Designing a minibinder for a DUF3426 domain-containing protein

The target is a DUF3426 domain-containing protein from unclassified Nitrososphaerota.

Target sequence: MPECAVELEGGEGAEVRGRVSVGYGGRYDGVSISAQVTGSNSLVSFESCNGRPAGGAKSRLFVPSGEMRDGVAEFVARVEPPVGGPHEIRVRAAIIEQHKEVESDTVFASRG

Starting binder: MDEEFRKIGLEAQKALNLMEYELYINDLDEFEKHMNAFVEKFRELRRLVREFNLTKENRGDFWHLKVDFLTLRAEWIKRKNQ

This is the structural model for those sequences.
């Protein structure tokens, strides 16, 4: 079981939903989440995390450890502009502790 | 060369993550250290893109790394001028 795990939900259209789970037992500063579309120059814009507005036009989101819910960050993002054909979403999350990445996970989801 | 691009690209991505973290905690000096590390890796990536016929995916990754970097650097510059 990885200490940092990314799970992506099935989605329709431009919406990207997922979660980052931290099984790391030590203290950490937070989780860095990044997302890319690998078949398009469209951006993945994060819209919310754990029910709160988060992100913007950037394809990155930092979640402080204090904002995790039982070690989980549930995010909603959107591919902007939408991609009409086959494409792939790549999401990477990394646990940040004392100015370093200590654990990470990367997942891919095919769409279109 | 695509495998070498991916290895160096991962190091560049780690530097971006640390740049983002340093902005979150408002450590502008530490941000600059990570920014310099990113620039070193990005220079290597640019050489690979210029000298080799990389996959569309890796050329796209190169563009995304640049966009992320410029976005983070713009915020760093803004805070230095406040």

All structures and binding effects here are predictions drawn from modelled interfaces, not measurements.

Variant 1. There is reason to expect that N17Y with E20M makes binding much weaker than in the starting binder, our first baseline. On the binder's first helix, N17 hydrogen-bonds to target S32, R60 and E101, while E20 bonds to target S32 and forms a salt bridge with R60. The variant cannot be placed reliably on the target. Larger, less polar side chains may disrupt this network, but neither mutation can be singled out.

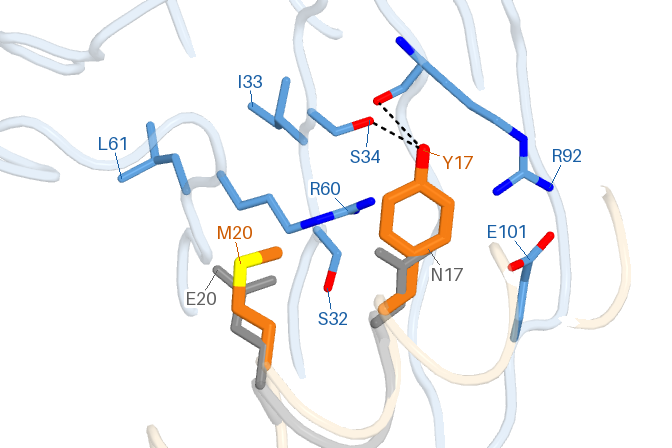
N17Y and E20M near target S32, R60 and E101, with old side chains gray, new ones orange and target residues blue. The close-ups each come from a single predicted structure, whose polar contacts are dashed; the text goes by what most predictions agree on, which may be fewer bonds.

Variant 2. For the Y21K and D61T variant, the predicted strength of binding stays about the same. K21 keeps the tyrosine's contacts with target F62 and I96 and loses H99, but forms a salt bridge with target D29 and a hydrogen bond to the Q98 backbone. On the third helix, T61 trades a salt bridge with target R90 for a hydrogen bond to Q36. Gains and losses may cancel, and the baseline stands.

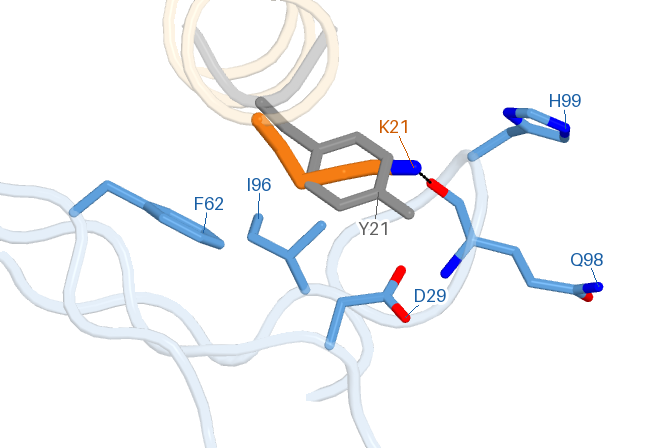
Y21K with target D29, F62, I96, Q98 and H99.

Variant 3. The L72E variant shows greatly reduced binding in the model. L72, on the third helix, only grazes target R60, whereas E72 forms a salt bridge with it. However, binder N17 loses its bond to R60, and binder E20 and D61 lose their links to target S32 and R90. The new pair seems to cost more than it brings, so it is dropped.

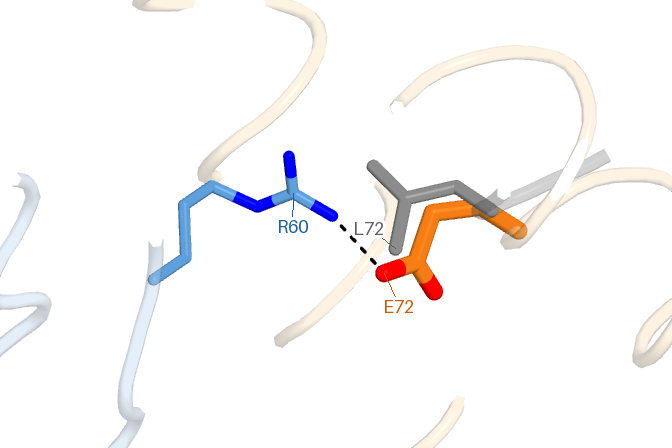
L72E beside target R60.

Variant 4. Next to the baseline, the K14N variant is predicted to bind worse. Both side chains touch target E101, and the asparagine adds a hydrogen bond to target R92. A long, positive side chain may simply suit the neighbouring glutamate better. K14 stays.

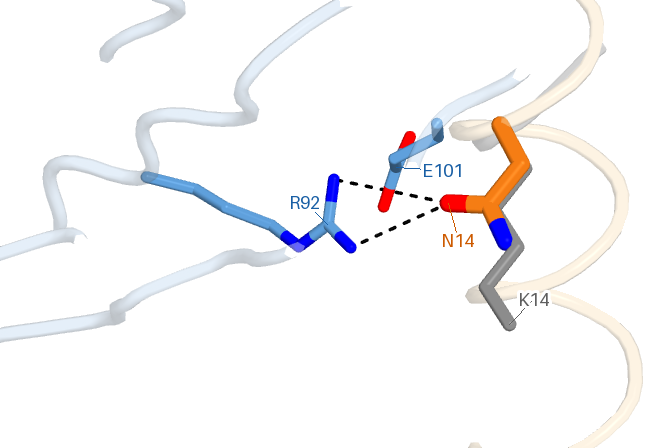
K14N with target R92 and E101.

Variant 5. The modelled complex with the binder bearing L10W is likely looser than the baseline's. L10, early in the first helix, lies at the fringe of target R92, and tryptophan makes fuller contact with it. The contacts do not explain the loss, and the mutation is discarded.

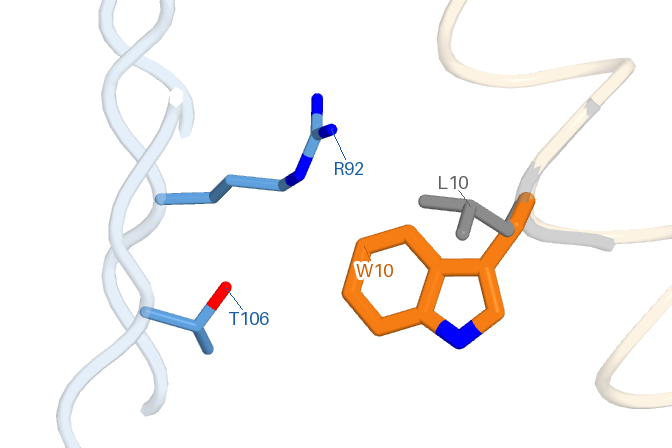
L10W near target R92 and T106.

Variant 6. In the Y24L and E57M variant, predicted recognition of the target is far poorer than in the baseline. Y24 rests against target F62 and P64, but leucine reaches only F62. M57 settles against target T38, which the glutamate hardly reaches, while binder E20 loses its contacts with target S32 and F62. Thinner coverage around F62 is a plausible cause, though the mutations are not separated. Neither is kept.

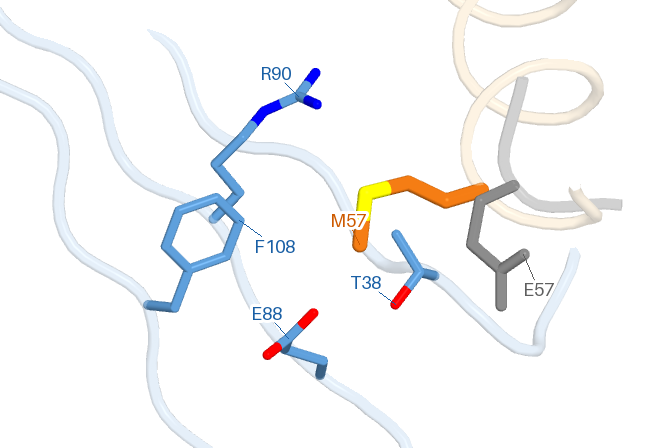
E57M near target T38, E88, R90 and F108.

Variant 7. Y21R with Y24R is expected to make binding much weaker. The two tyrosines cover a largely nonpolar patch formed by target F62, P64 and I96, and without them the model finds no dependable binding arrangement. Lysine is tolerated at 21 in variant 2, so the trouble may lie in arginine's shape or the loss of Y24. The baseline is unchanged.

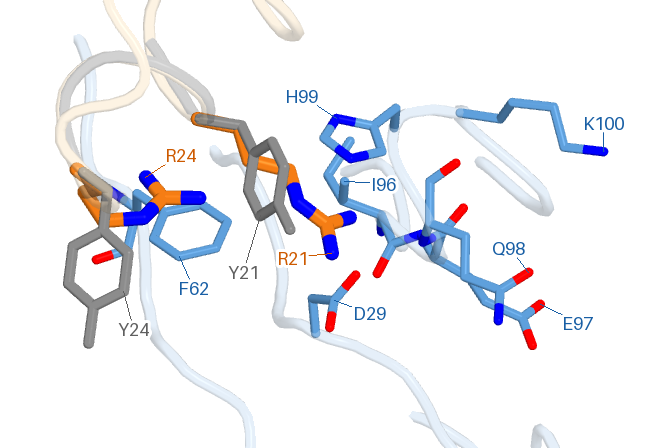
Y21R and Y24R, laid onto the earlier design's pose, near target D29, F62, I96 and H99.

Variant 8. For the Y21Q variant, the computed strength of binding shrinks sharply. Glutamine still touches target F62 and I96 but loses D29 and H99. Tyrosine and lysine both engage D29, which suggests that the nonpolar contacts alone are not enough here. Q21 is set aside.

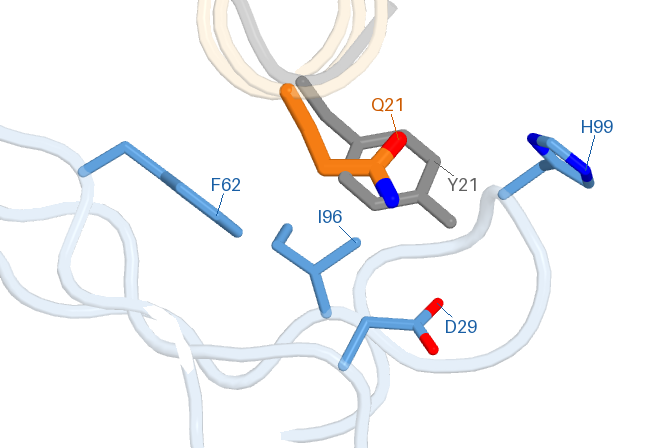
Y21Q with target D29, F62, I96 and H99.

Variant 9. The N17W variant shows much lower predicted binding. Tryptophan spreads across target S32, R92, A94, E101 and S104 and hydrogen-bonds to S34, but gives up the asparagine's bonds to S32, R60 and E101. Together with variant 1, this suggests that the site prefers a compact polar group to a broad ring. N17 remains.

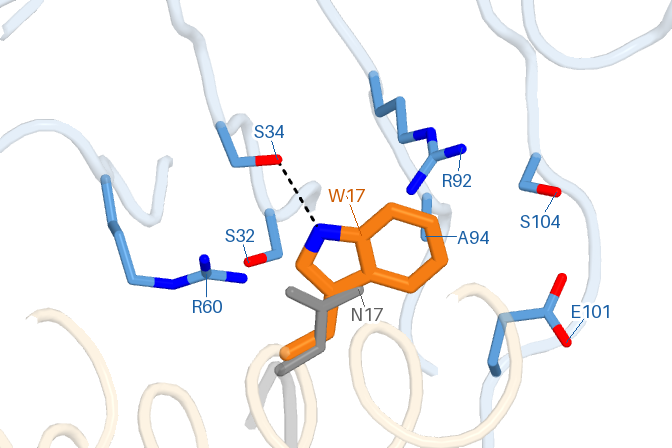
N17W among target S32, S34, R60, R92, A94, E101 and S104.

Variant 10. Compared with the baseline, the Q13D and Y21K variant is predicted to bind better. D13 exchanges a hydrogen bond to target S34 for salt bridges with target R60 and R92, despite lying near the like-charged E101. K21 again engages target D29 and the Q98 backbone, and binder E20 shifts its salt bridge from target R60 to K58. Both new charges find opposite partners, which probably helps, but neither mutation is tested alone. This pair becomes the baseline.

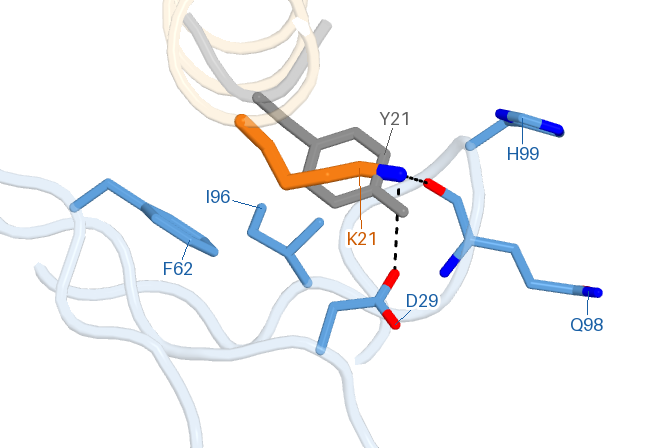
Y21K alongside target D29, F62, I96, Q98 and H99.

Variant 11. With the binder bearing E22R, the modelled complex is likely far looser. E22, on the first helix, hydrogen-bonds to target H99, and the arginine variant has no trustworthy placement. A long, positive side chain may be unwelcome beside the loop carrying target H99 and K100. E22 is retained.

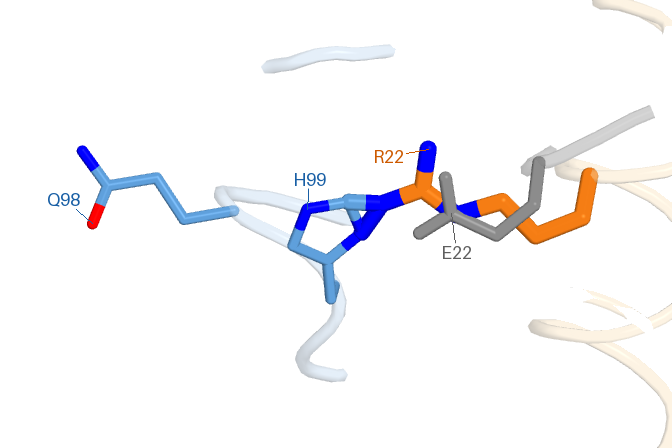
E22R near target Q98 and H99.

Variant 12. In the L10N variant, computed recognition is poorer than in the baseline. L10 now leans on target R92, while asparagine makes no lasting contact. Since tryptophan also fares worse, a medium-sized nonpolar residue, well suited to a helix, may be the better fit. L10 stays.

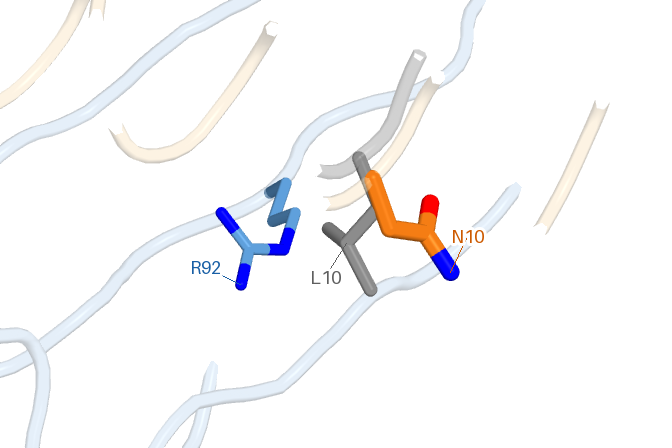
L10N beside target R92.

Variant 13. There is reason to expect that E22D with K56Y makes binding neither stronger nor weaker. The shorter D22 loses the bond to target H99, and Y56 loses the lysine's contact with target G39. New third-helix contacts with target N41, L43 and A57 may compensate. The bond from E22 thus looks dispensable, so its loss alone is unlikely to explain variant 11. The baseline holds.

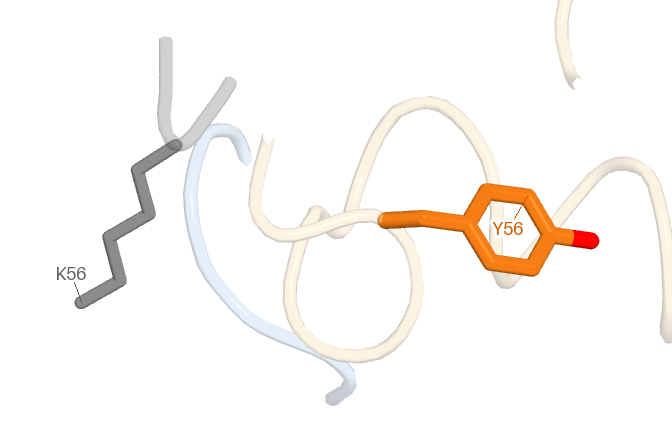
K56Y, with the old binder laid onto the new pose and no target residue close enough to draw.

Variant 14. For the K21E variant, the predicted strength of binding shrinks. Glutamate keeps contact with target F62 and I96, but loses the Q98 backbone bond and replaces the salt bridge to target D29 with a like-charge pairing. This again points to D29 as an important partner, and K21 is kept.

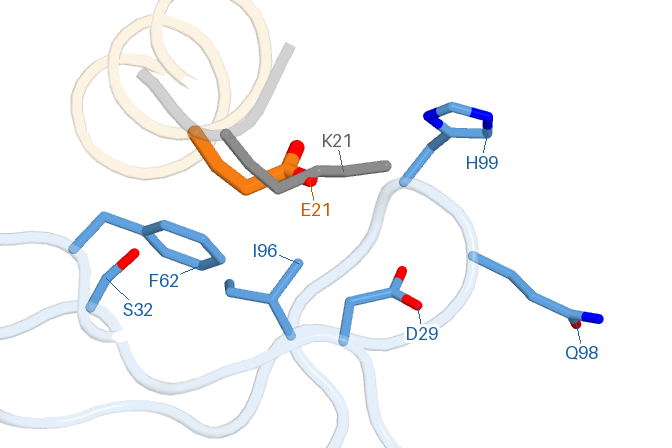
K21E with target D29, S32, F62, I96, Q98 and H99.

Variant 15. The G60V variant shows improved binding in the model. G60, on the third helix, makes no persistent contact, whereas valine nestles against target G39 and S40. Farther along, binder T71 and L72 gain contact with target A57, although binder E20 loses its salt bridge to target K58. A small nonpolar side chain probably fills a gap beside the G39 loop, and replacing glycine may also steady the helix. V60 joins the baseline.

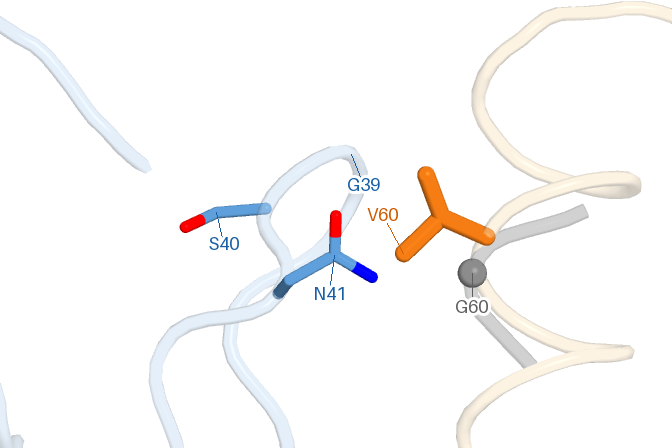
G60V against target G39, S40 and N41.

Variant 16. Next to the baseline, the E20T variant is predicted to bind better. By now E20 has no salt bridge, though it hydrogen-bonds to the backbone of target L61 and F62. Threonine gives up those bonds but stays against target R60, L61 and F62, while the backbone of binder N17 gains a bond to target S32. A compact, neutral residue may fit this strand more comfortably than an unpaired charge. T20 is kept.

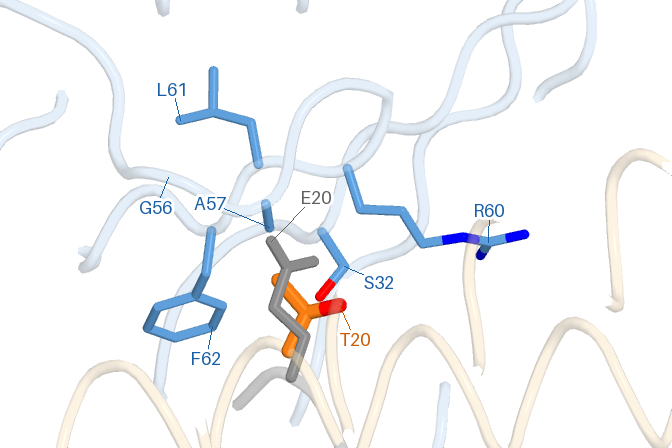
E20T near target S32, R60, L61 and F62.

The best design is variant 16, which carries Q13D, E20T, Y21K and G60V. It is predicted to bind far better than the starting binder, with a confidently modelled interface.

Final binder: MDEEFRKIGLEADKALNLMTKELYINDLDEFEKHMNAFVEKFRELRRLVREFNLTKENRVDFWHLKVDFLTLRAEWIKRKNQ

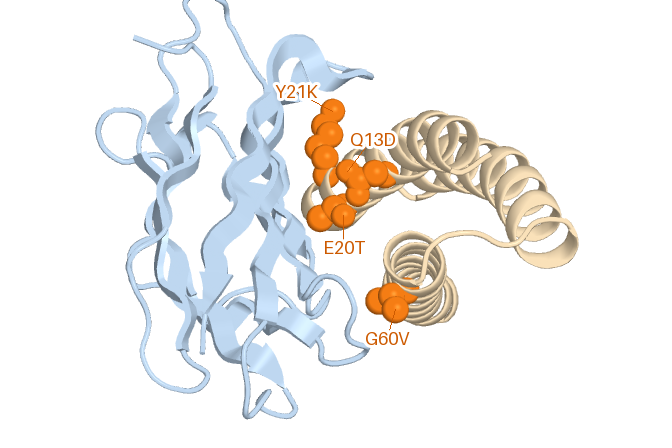
The final complex, with the target pale blue, the binder pale orange and the side chains that differ from the start as orange spheres.

The predictions favor a first helix that matches the target's charges while covering its nonpolar patch. Binder position 13 suits an aspartate between target R60 and R92, and 14 a lysine beside target E101. Position 17 suits a compact asparagine bonding to target R60 and E101. Position 21 needs to touch target F62 and I96 while engaging D29, as lysine and tyrosine do. Leucine at 10, threonine at 20 and tyrosine at 24 complete this face, though 24 is only tested in paired mutations.

On the third helix, the predictions favor valine at 60 against target G39 and S40. Binder W63 and H64 beside target N41, and D68 paired with target R60, also contribute contacts, but are never varied.

The models disfavor large rings at 10 or 17, asparagine at 10 or 14, glutamine or glutamate at 21, arginine at 22, and another acid at 72. Against this target, an added contact is a poor guide to predicted binding when it displaces an established polar network.